# Nanobody substitutions at the interface with CcdA

The target is the bacterial cytochrome c biogenesis protein CcdA.

Target sequence: MPAHLVVLITAGSVEEGQRIAHSLVEERLAACANTVSPIESVYRWQGQVQHDQEVLLIVKTAASMLERLAARVKQLHSYEVPEIIALPIVAGADDYLQWIDEQTGPSPEAGVRIAVE

Starting nanobody, numbered sequentially along the chain: EVQLVESGGGLVQPGGSLRLSCAASGFSFNFAFMGWFRQAPGQEREFVAAILVAVNVADYSDSAEGRFTISRDNAKNTVYLQMNSLKPEDTGVYFCARILYDDDFNERYVWGQGTQVTVSS

Here is the predicted structure of the unmutated complex.
Amino acid sequence: MPAHLVVLITAGSVEEGQRIAHSLVEERLAACANTVSPIESVYRWQGQVQHDQEVLLIVKTAASMLERLAARVKQLHSYEVPEIIALPIVAGADDYLQWIDEQTGPSPEAGVRIAVE
Amino acid sequence: EVQLVESGGGLVQPGGSLRLSCAASGFSFNFAFMGWFRQAPGQEREFVAAILVAVNVADYSDSAEGRFTISRDNAKNTVYLQMNSLKPEDTGVYFCARILYDDDFNERYVWGQGTQVTVSS
């Protein structure tokens, strides 16, 4: 399934954002996570317009990792409804996209499996 | 909690068409990796098609490619398998599956109950 994603995740603090980014990369759910801080967020919540300073993670991963990545972020995130939005990478440098594949999922030594049970 | 309910199977003549549906509930469908598998009598289940729902990217077995199309409807939490140019060897029970990765990145499956497809003269 050759497809790659940018996943945007908003965190409430630099510390939270760094913790999420580190976990996703260490667990091979993402190849890279860039942290942008601070960001200014404006949104409607419970009928009121809110203004907050937050942190944006720009995550690069293989599309096959999306469900696990999202589940892991929900476990790590302090927000009840965290922002997790996936955008397809329609084109990229071939060696960079290949690097994403190498850094996500099983290590290159792991067997390929399509198991039927 | 997780439920996958297949429908649309039946008896069809060779060369005919069927459309299978799989209604899903109990998980985040729009992030899901979904598939169709089939099992002929006395055989193991075999892969037919899969879709990464979020990006609408599909993959097919050799026997399905060119004849079958997997698709999804996010509003209905439903995956479809359009089967055209059916052959007797396509006969079997077709299972919808949610495809998961465990902590070691091994594929795991949550299966529906299956729907029978019979292609016979």
């Amino acid at each position: 399934m050759p497809a790659h994603l940018v996943v945007l995740i908003t965190a409430g603090s630099v510390e939270e954002g760094q913790r999420i980014a580190h976990s996703l990369v260490e667990e091979r759910l993402a190849a890279c996570a860039n942290t942008v801080s601070p960001i200014e967020s404006v949104y409607r919540w419970q009928g009121q317009v809110q203004h907050d300073q937050e942190v944006l993670l720009i995550v690069k991963t293989a599309a096959s990792m999306l469900e696990r990545l999202a589940a892991r972020v929900k476990q790590l995130h302090s927000y009840e409804v965290p922002e997790i939005i996936a955008l397809p990478i329609v084109a990229g440098a071939d060696d960079y996209l290949q690097w994403i594949d190498e850094q996500t999922g099983p290590s290159p030594e792991a067997g390929v499996r399509i198991a039927v049970e | 909690e997780v439920q996958l309910v297949e429908s649309g199977g039946g008896l069809v003549q060779p060369g005919g068409s069927l459309r299978l549906s799989c209604a899903a509930s109990g998980f985040s469908f729009n992030f899901a990796f979904m598939g169709w598998f089939r099992q002929a009598p006395g055989q193991e289940r075999e892969f037919v098609a899969a879709i990464l729902v979020a990006v609408n990217v599909a993959d097919y077995s050799d026997s399905a490619e060119g004849r079958f199309t997997i698709s999804r409807d996010n509003a209905k939490n439903t995956v479809y398998l359009q089967m055209n140019s059916l052959k007797p060897e396509d006969t079997g029970v077709y299972f919808c599956a949610r495809i998961l990765y465990d902590d070691d990145f091994n594929e795991r499956y949550v299966w529906g109950q299956g729907t029978q497809v019979t292609v016979s003269s």

All structures and outcomes are computed rather than measured, with each effect judged by comparing predicted interfaces.

## CDR3 and the target's R68

The mutant D102Y/F105K is predicted to bind worse than the starting nanobody, which remains the parent. In the parent, binder D102 makes a backbone hydrogen bond to target R68, and binder F105 lies against target R28, L29, M65, G105 and P106. The mutant cannot be placed reliably, so its contacts are unknown. Removing an acid and adding a lysine may make CDR3 too positive for a surface bearing arginines.

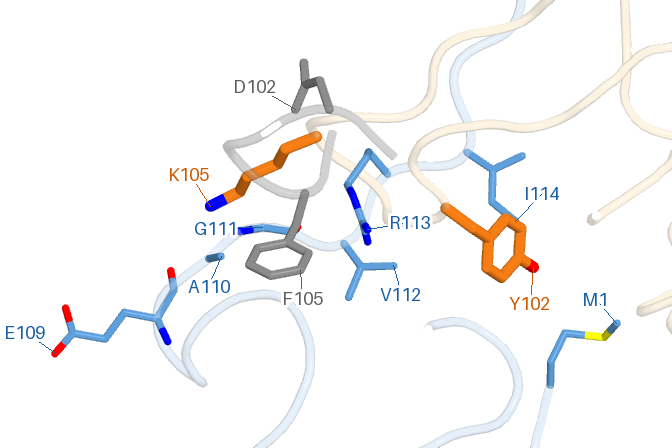
F105K and D102Y overlaid on the parent's pose, with target M1 and E109 to I114; old side chains are gray, new ones orange and target residues blue. Dashes in these pictures mark polar contacts in a single prediction; only those that persist from model to model count as bonds in the text.

N30S/F105N comes out ahead in the prediction and becomes the parent. Binder position 30 has no lasting contact as either residue. Binder N105 gives up most of the phenylalanine's packing, stays against target P106 and hydrogen bonds to target S64 and R68, which suggests that a small polar group suits this spot. The whole nanobody also shifts, bringing its V57 onto target P2 and taking its L52 off target A63, so the gain may not be purely local.

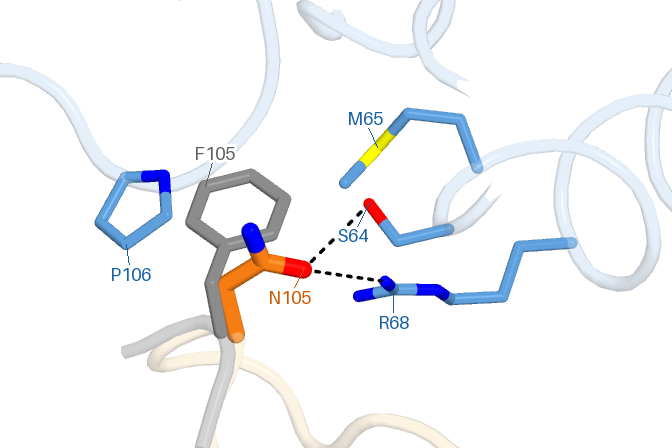
F105N with target S64, M65, R68 and P106, the earlier binder overlaid on the new pose.

## Packing by the CDR loops

F33W/A54G ranks far lower than the parent and has no dependable binding orientation. Binder F33 normally rests on target M1 and A63, while binder A54 only grazes target L66 and A86. Tryptophan may be too large for the space, and glycine may loosen CDR2, but the two effects cannot be separated.

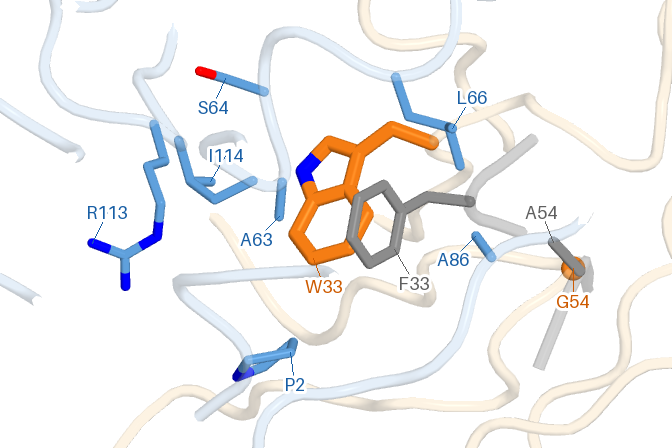
F33W and A54G, shown with target P2, A63, S64, L66 and A86.

L100H/N105W is predicted to be strongly deleterious. In the parent, binder L100 just brushes target E67, whereas binder N105 hydrogen bonds to target S64 and R68. The mutant's placement is too uncertain to read. A bulky indole probably cannot reproduce the small amide's bonds, although the histidine may contribute to the loss as well.

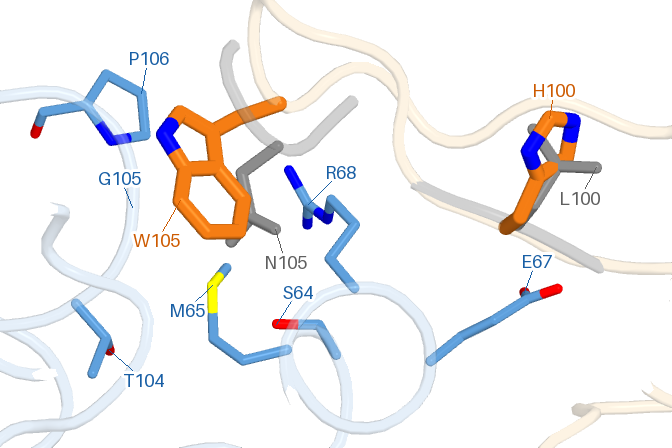
N105W and L100H overlaid on the parent's pose, with target S64, M65, E67, R68 and P106.

The prediction puts F31I/D102N far behind, without a trustworthy arrangement of the complex. The parent's F31 covers a hydrophobic patch formed by target L66, A70 and I84, which a shorter, branched isoleucine may fill poorly. Binder D102 meets target R68 through a backbone hydrogen bond that asparagine could in principle keep, but the substitution also removes a negative charge near that arginine.

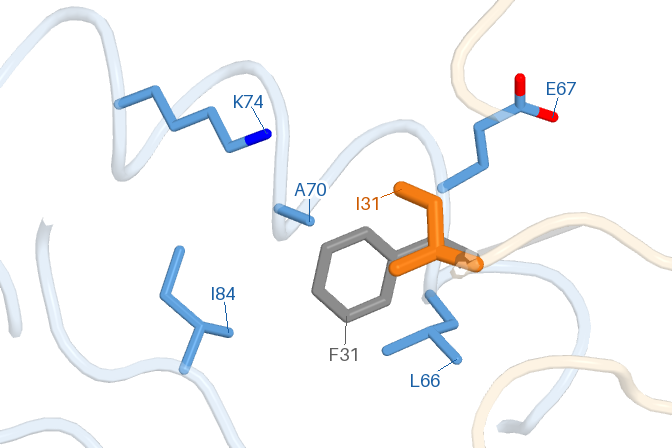
F31I overlaid on the parent's pose, with target L66, E67, A70, K74 and I84.

F33I/L100F is predicted to strengthen binding, and both substitutions are carried forward. The local contacts do not explain why: binder I33 loses target A63 and only skims M1, and binder F100 touches target E67 as lightly as leucine did. Next door, however, binder Y101 gains a backbone hydrogen bond to target R68. One reading is that F100 settles CDR3 into a better shape, outweighing the packing lost at position 33.

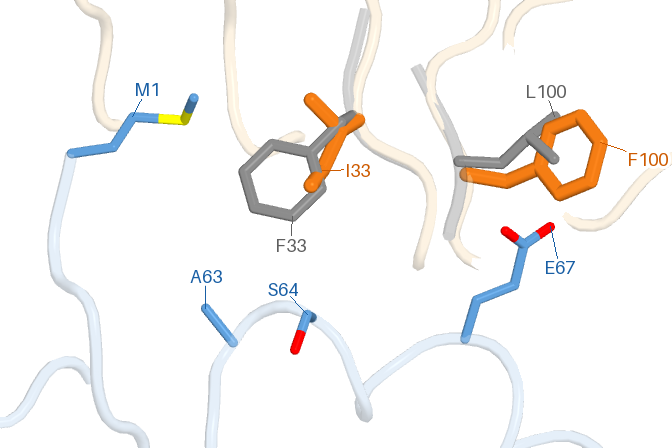
F33I and L100F, shown with target M1, A63, S64 and E67.

V55Y/D103F is predicted to bind much worse, and no reliable complex emerges. The parent's V55 sits against target P2 and the strand residues A86, L87 and P88, where a compact valine may fit and a tyrosine may not. Binder D103 makes only glancing contact with target R68 and P106, though phenylalanine there would also take away an acid close to the arginine.

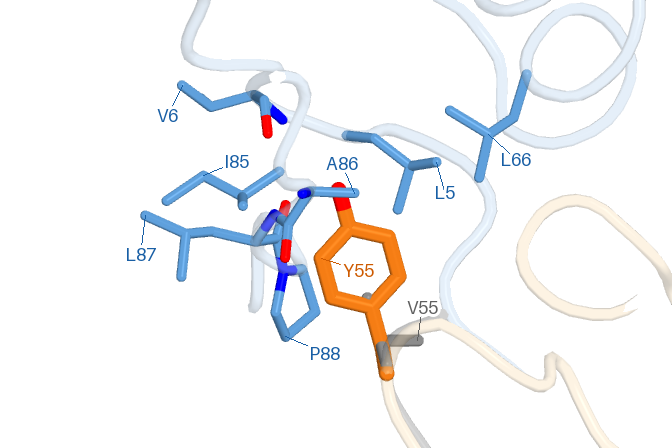
V55Y overlaid on the parent's pose, with target L5, L66 and I85 to P88.

## The charged helix face at target E67 and R68

R98H/N105I ranks lower than the parent. The salt bridge from binder R98 to target E67 becomes a hydrogen bond from histidine. Binder I105 leans on target G105 and P106 but cannot make the asparagine's hydrogen bond to target R68. That arginine also loses its backbone bond with binder Y101, while gaining a salt bridge with binder D103. The new charge pair apparently does not repay the polar contacts weakened or lost.

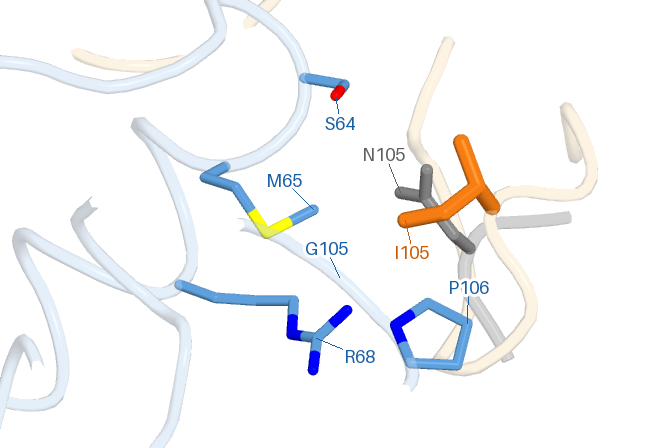
N105I, shown with target S64, M65, R68, G105 and P106.

## The target's N-terminus and the A86 to P88 strand

F29I/I33F is predicted to be beneficial and becomes the parent, retaining S30, F100 and N105. Neither residue at binder position 29 holds a contact with the target. At binder position 33, the returning phenylalanine turns a marginal touch on target M1 into packing against both M1 and A63. The ring's reach is the visible explanation, though an indirect effect of I29 on CDR1 remains possible.

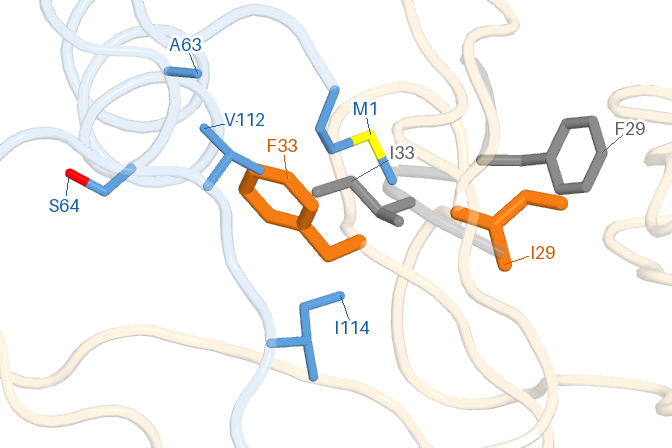
I33F and F29I, shown with target M1, A63, S64, V112 and I114.

F33I/Y109M comes out behind in the prediction. Binder I33 still rests on target M1 but no longer reaches A63, and binder position 109 has no stable partner before or after. This supports a preference for phenylalanine at 33, and suggests that the earlier F33I/L100F mutant advanced despite its isoleucine.

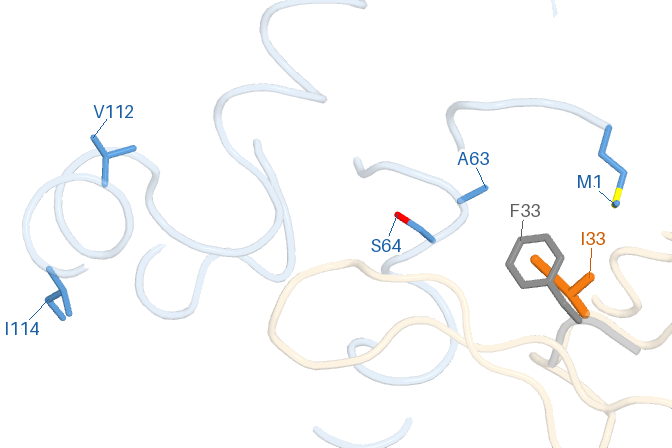
F33I, shown with target M1, A63, S64, V112 and I114.

V55Y/Y109I is predicted to weaken binding greatly, leaving the nanobody's position unresolved. In the parent, V55 lies along target A86, L87 and P88, while binder Y109 has no consistent contact. Both mutants carrying V55Y fall far behind with different companion substitutions, so crowding at the strand is a likely cause, though tyrosine is not tested alone.

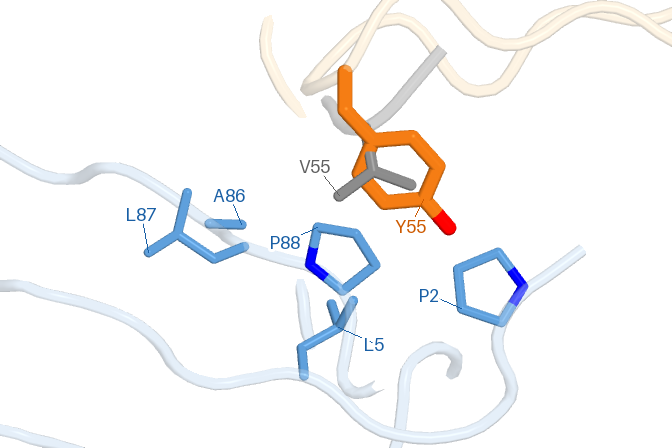
V55Y, shown with target P2, L5, A86, L87 and P88.

With F33L/D59G, the nanobody is predicted to bind worse. The parent's D59 lies against target M1 and hydrogen bonds to its backbone, whereas glycine hardly reaches it. Binder L33 also keeps only a faint contact with M1 and loses target A63, and binder L52 comes away from M1 too. The smaller side chains appear to open up the cluster that holds the target's N-terminus.

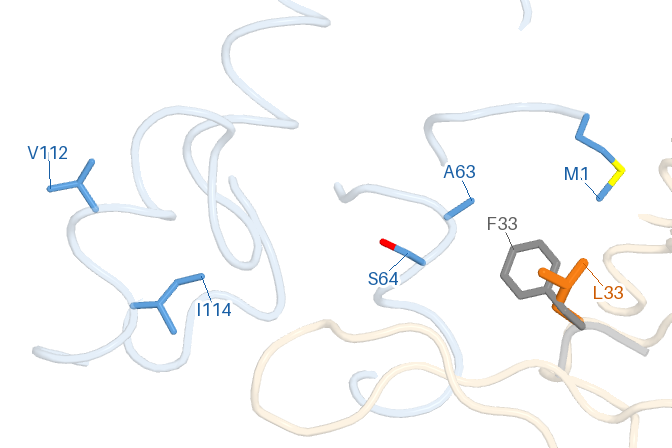
F33L, shown with target M1, A63, S64, V112 and I114.

D59Y/Y109H ranks far lower. Binder Y59 spreads over target M1 and P2 but lacks the aspartate's hydrogen bond to the M1 backbone. Meanwhile, binder F33 loses target A63 and binder L52 loses target M1, while binder position 109 stays unengaged. The large ring seems to gain its own packing at the expense of a polar anchor and its neighbors' fit.

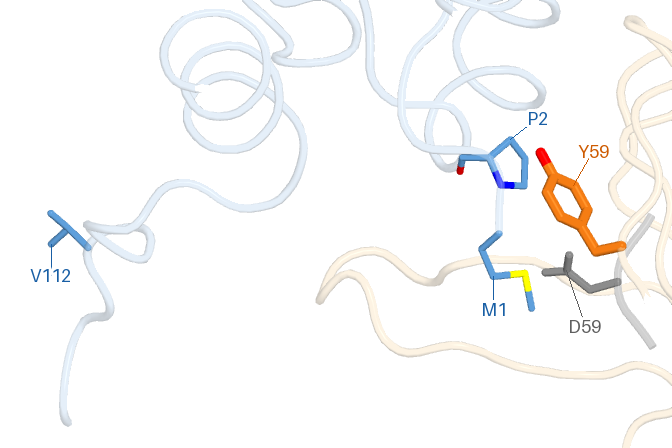
D59Y, shown with target M1, P2 and V112.

## The target helix from L66 to A70

I51V/R98M is predicted to be strongly deleterious. Binder position 51 remains at the edge of contact with target M1, but binder M98 loses the salt bridge to target E67 and finds no steady replacement. Methionine offers much of arginine's length without its charge, so the lost charge pair is the likeliest cause. This agrees with the lower rank of the mutant carrying R98H.

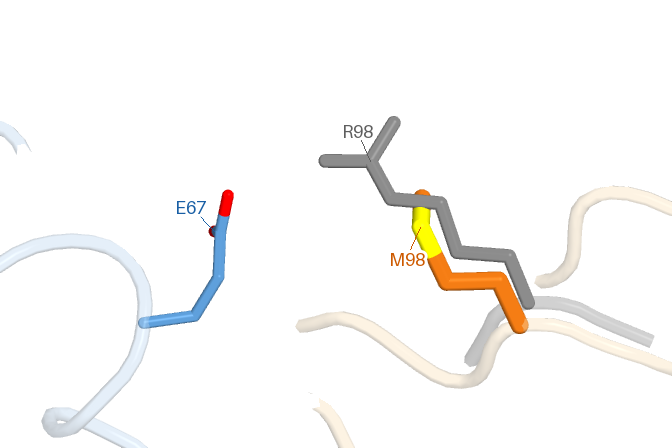
R98M, shown with target E67.

F31Y/A58I comes out far behind in the prediction. Binder Y31 keeps the contacts with target L66, A70 and I84 and even adds a hydrogen bond to the I84 backbone. Binder I58 loses alanine's slight contact with target M1, and the backbone bond between binder Y101 and target R68 disappears. These changes do not readily explain so large a drop. Burying a hydroxyl may cost more than its bond returns, or isoleucine may disturb CDR2.

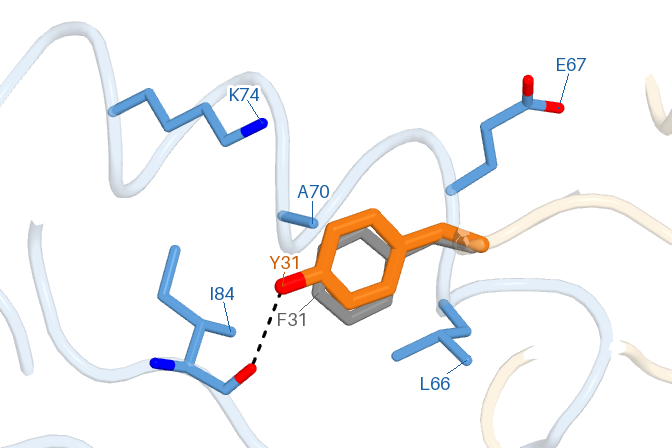
F31Y, shown with target L66, E67, A70, K74 and I84.

D103N/N105D is predicted to be roughly neutral, and the parent is kept. Binder position 103 stays loosely in touch with target R68 and P106. Binder D105 keeps the contact with P106 and converts the hydrogen bond with R68 into a salt bridge. The swap moves a negative charge within CDR3 while preserving net charge and side-chain size, which may be why so little changes.

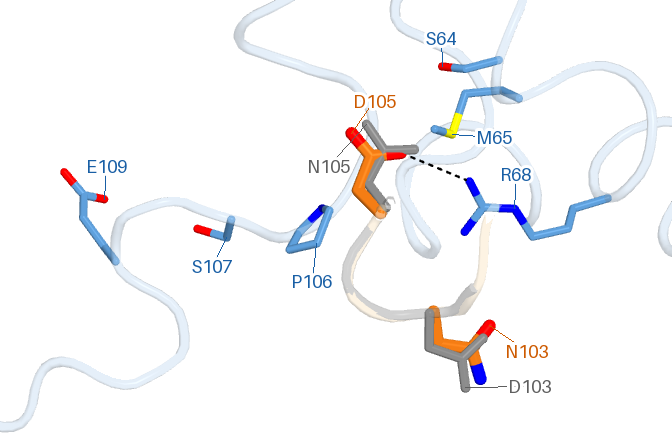
N105D and D103N, shown with target S64, M65, R68 and P106.

## The whole interface

The best design of the series carries F29I/N30S/L100F/F105N. It ranks far higher than the starting nanobody, and its interface is predicted with confidence.

Final sequence: EVQLVESGGGLVQPGGSLRLSCAASGFSISFAFMGWFRQAPGQEREFVAAILVAVNVADYSDSAEGRFTISRDNAKNTVYLQMNSLKPEDTGVYFCARIFYDDDNNERYVWGQGTQVTVSS

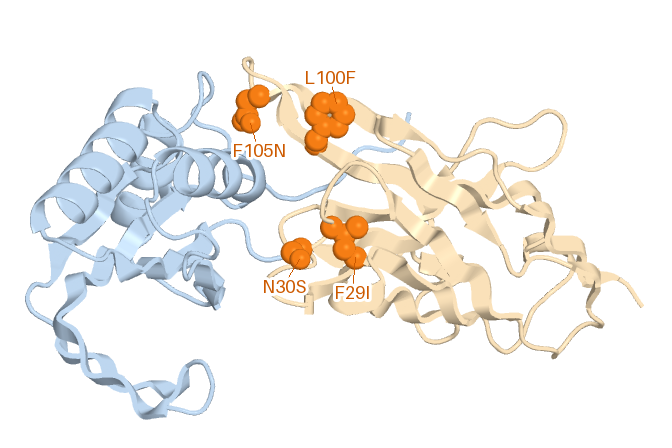
The final complex, with the target in pale blue, the binder in pale orange and the side chains that differ from the start as orange spheres.

Because every mutant pairs two substitutions, the preferences at single positions are inferences. On the target helix, the predictions favor complementary charges and hydrogen bonds. Target E67 is best matched by arginine at binder position 98. Target R68 is held by backbone hydrogen bonds with binder Y101 and D102, and by a small polar residue at binder position 105: asparagine, or aspartate when paired with D103N. Binder F100 may support this loop indirectly, while binder I29 and S30 have no evident role at the interface.

On the hydrophobic surfaces, the predictions favor a close match in size. That means phenylalanine at binder position 31 for target L66, A70 and I84, and a compact valine at binder position 55 for target A86 to P88. The target's N-terminus is best enclosed by binder F33, L52 and V57, with binder D59 bonding to the backbone of target M1.

The predictions argue against removing the charge at binder position 98, placing tyrosine at 55 or 59, placing tryptophan at 33 or 105, or shrinking the side chains around target M1. They favor keeping the snug nonpolar packing and the polar contacts with target M1, E67 and R68 intact over adding a new contact that disturbs them.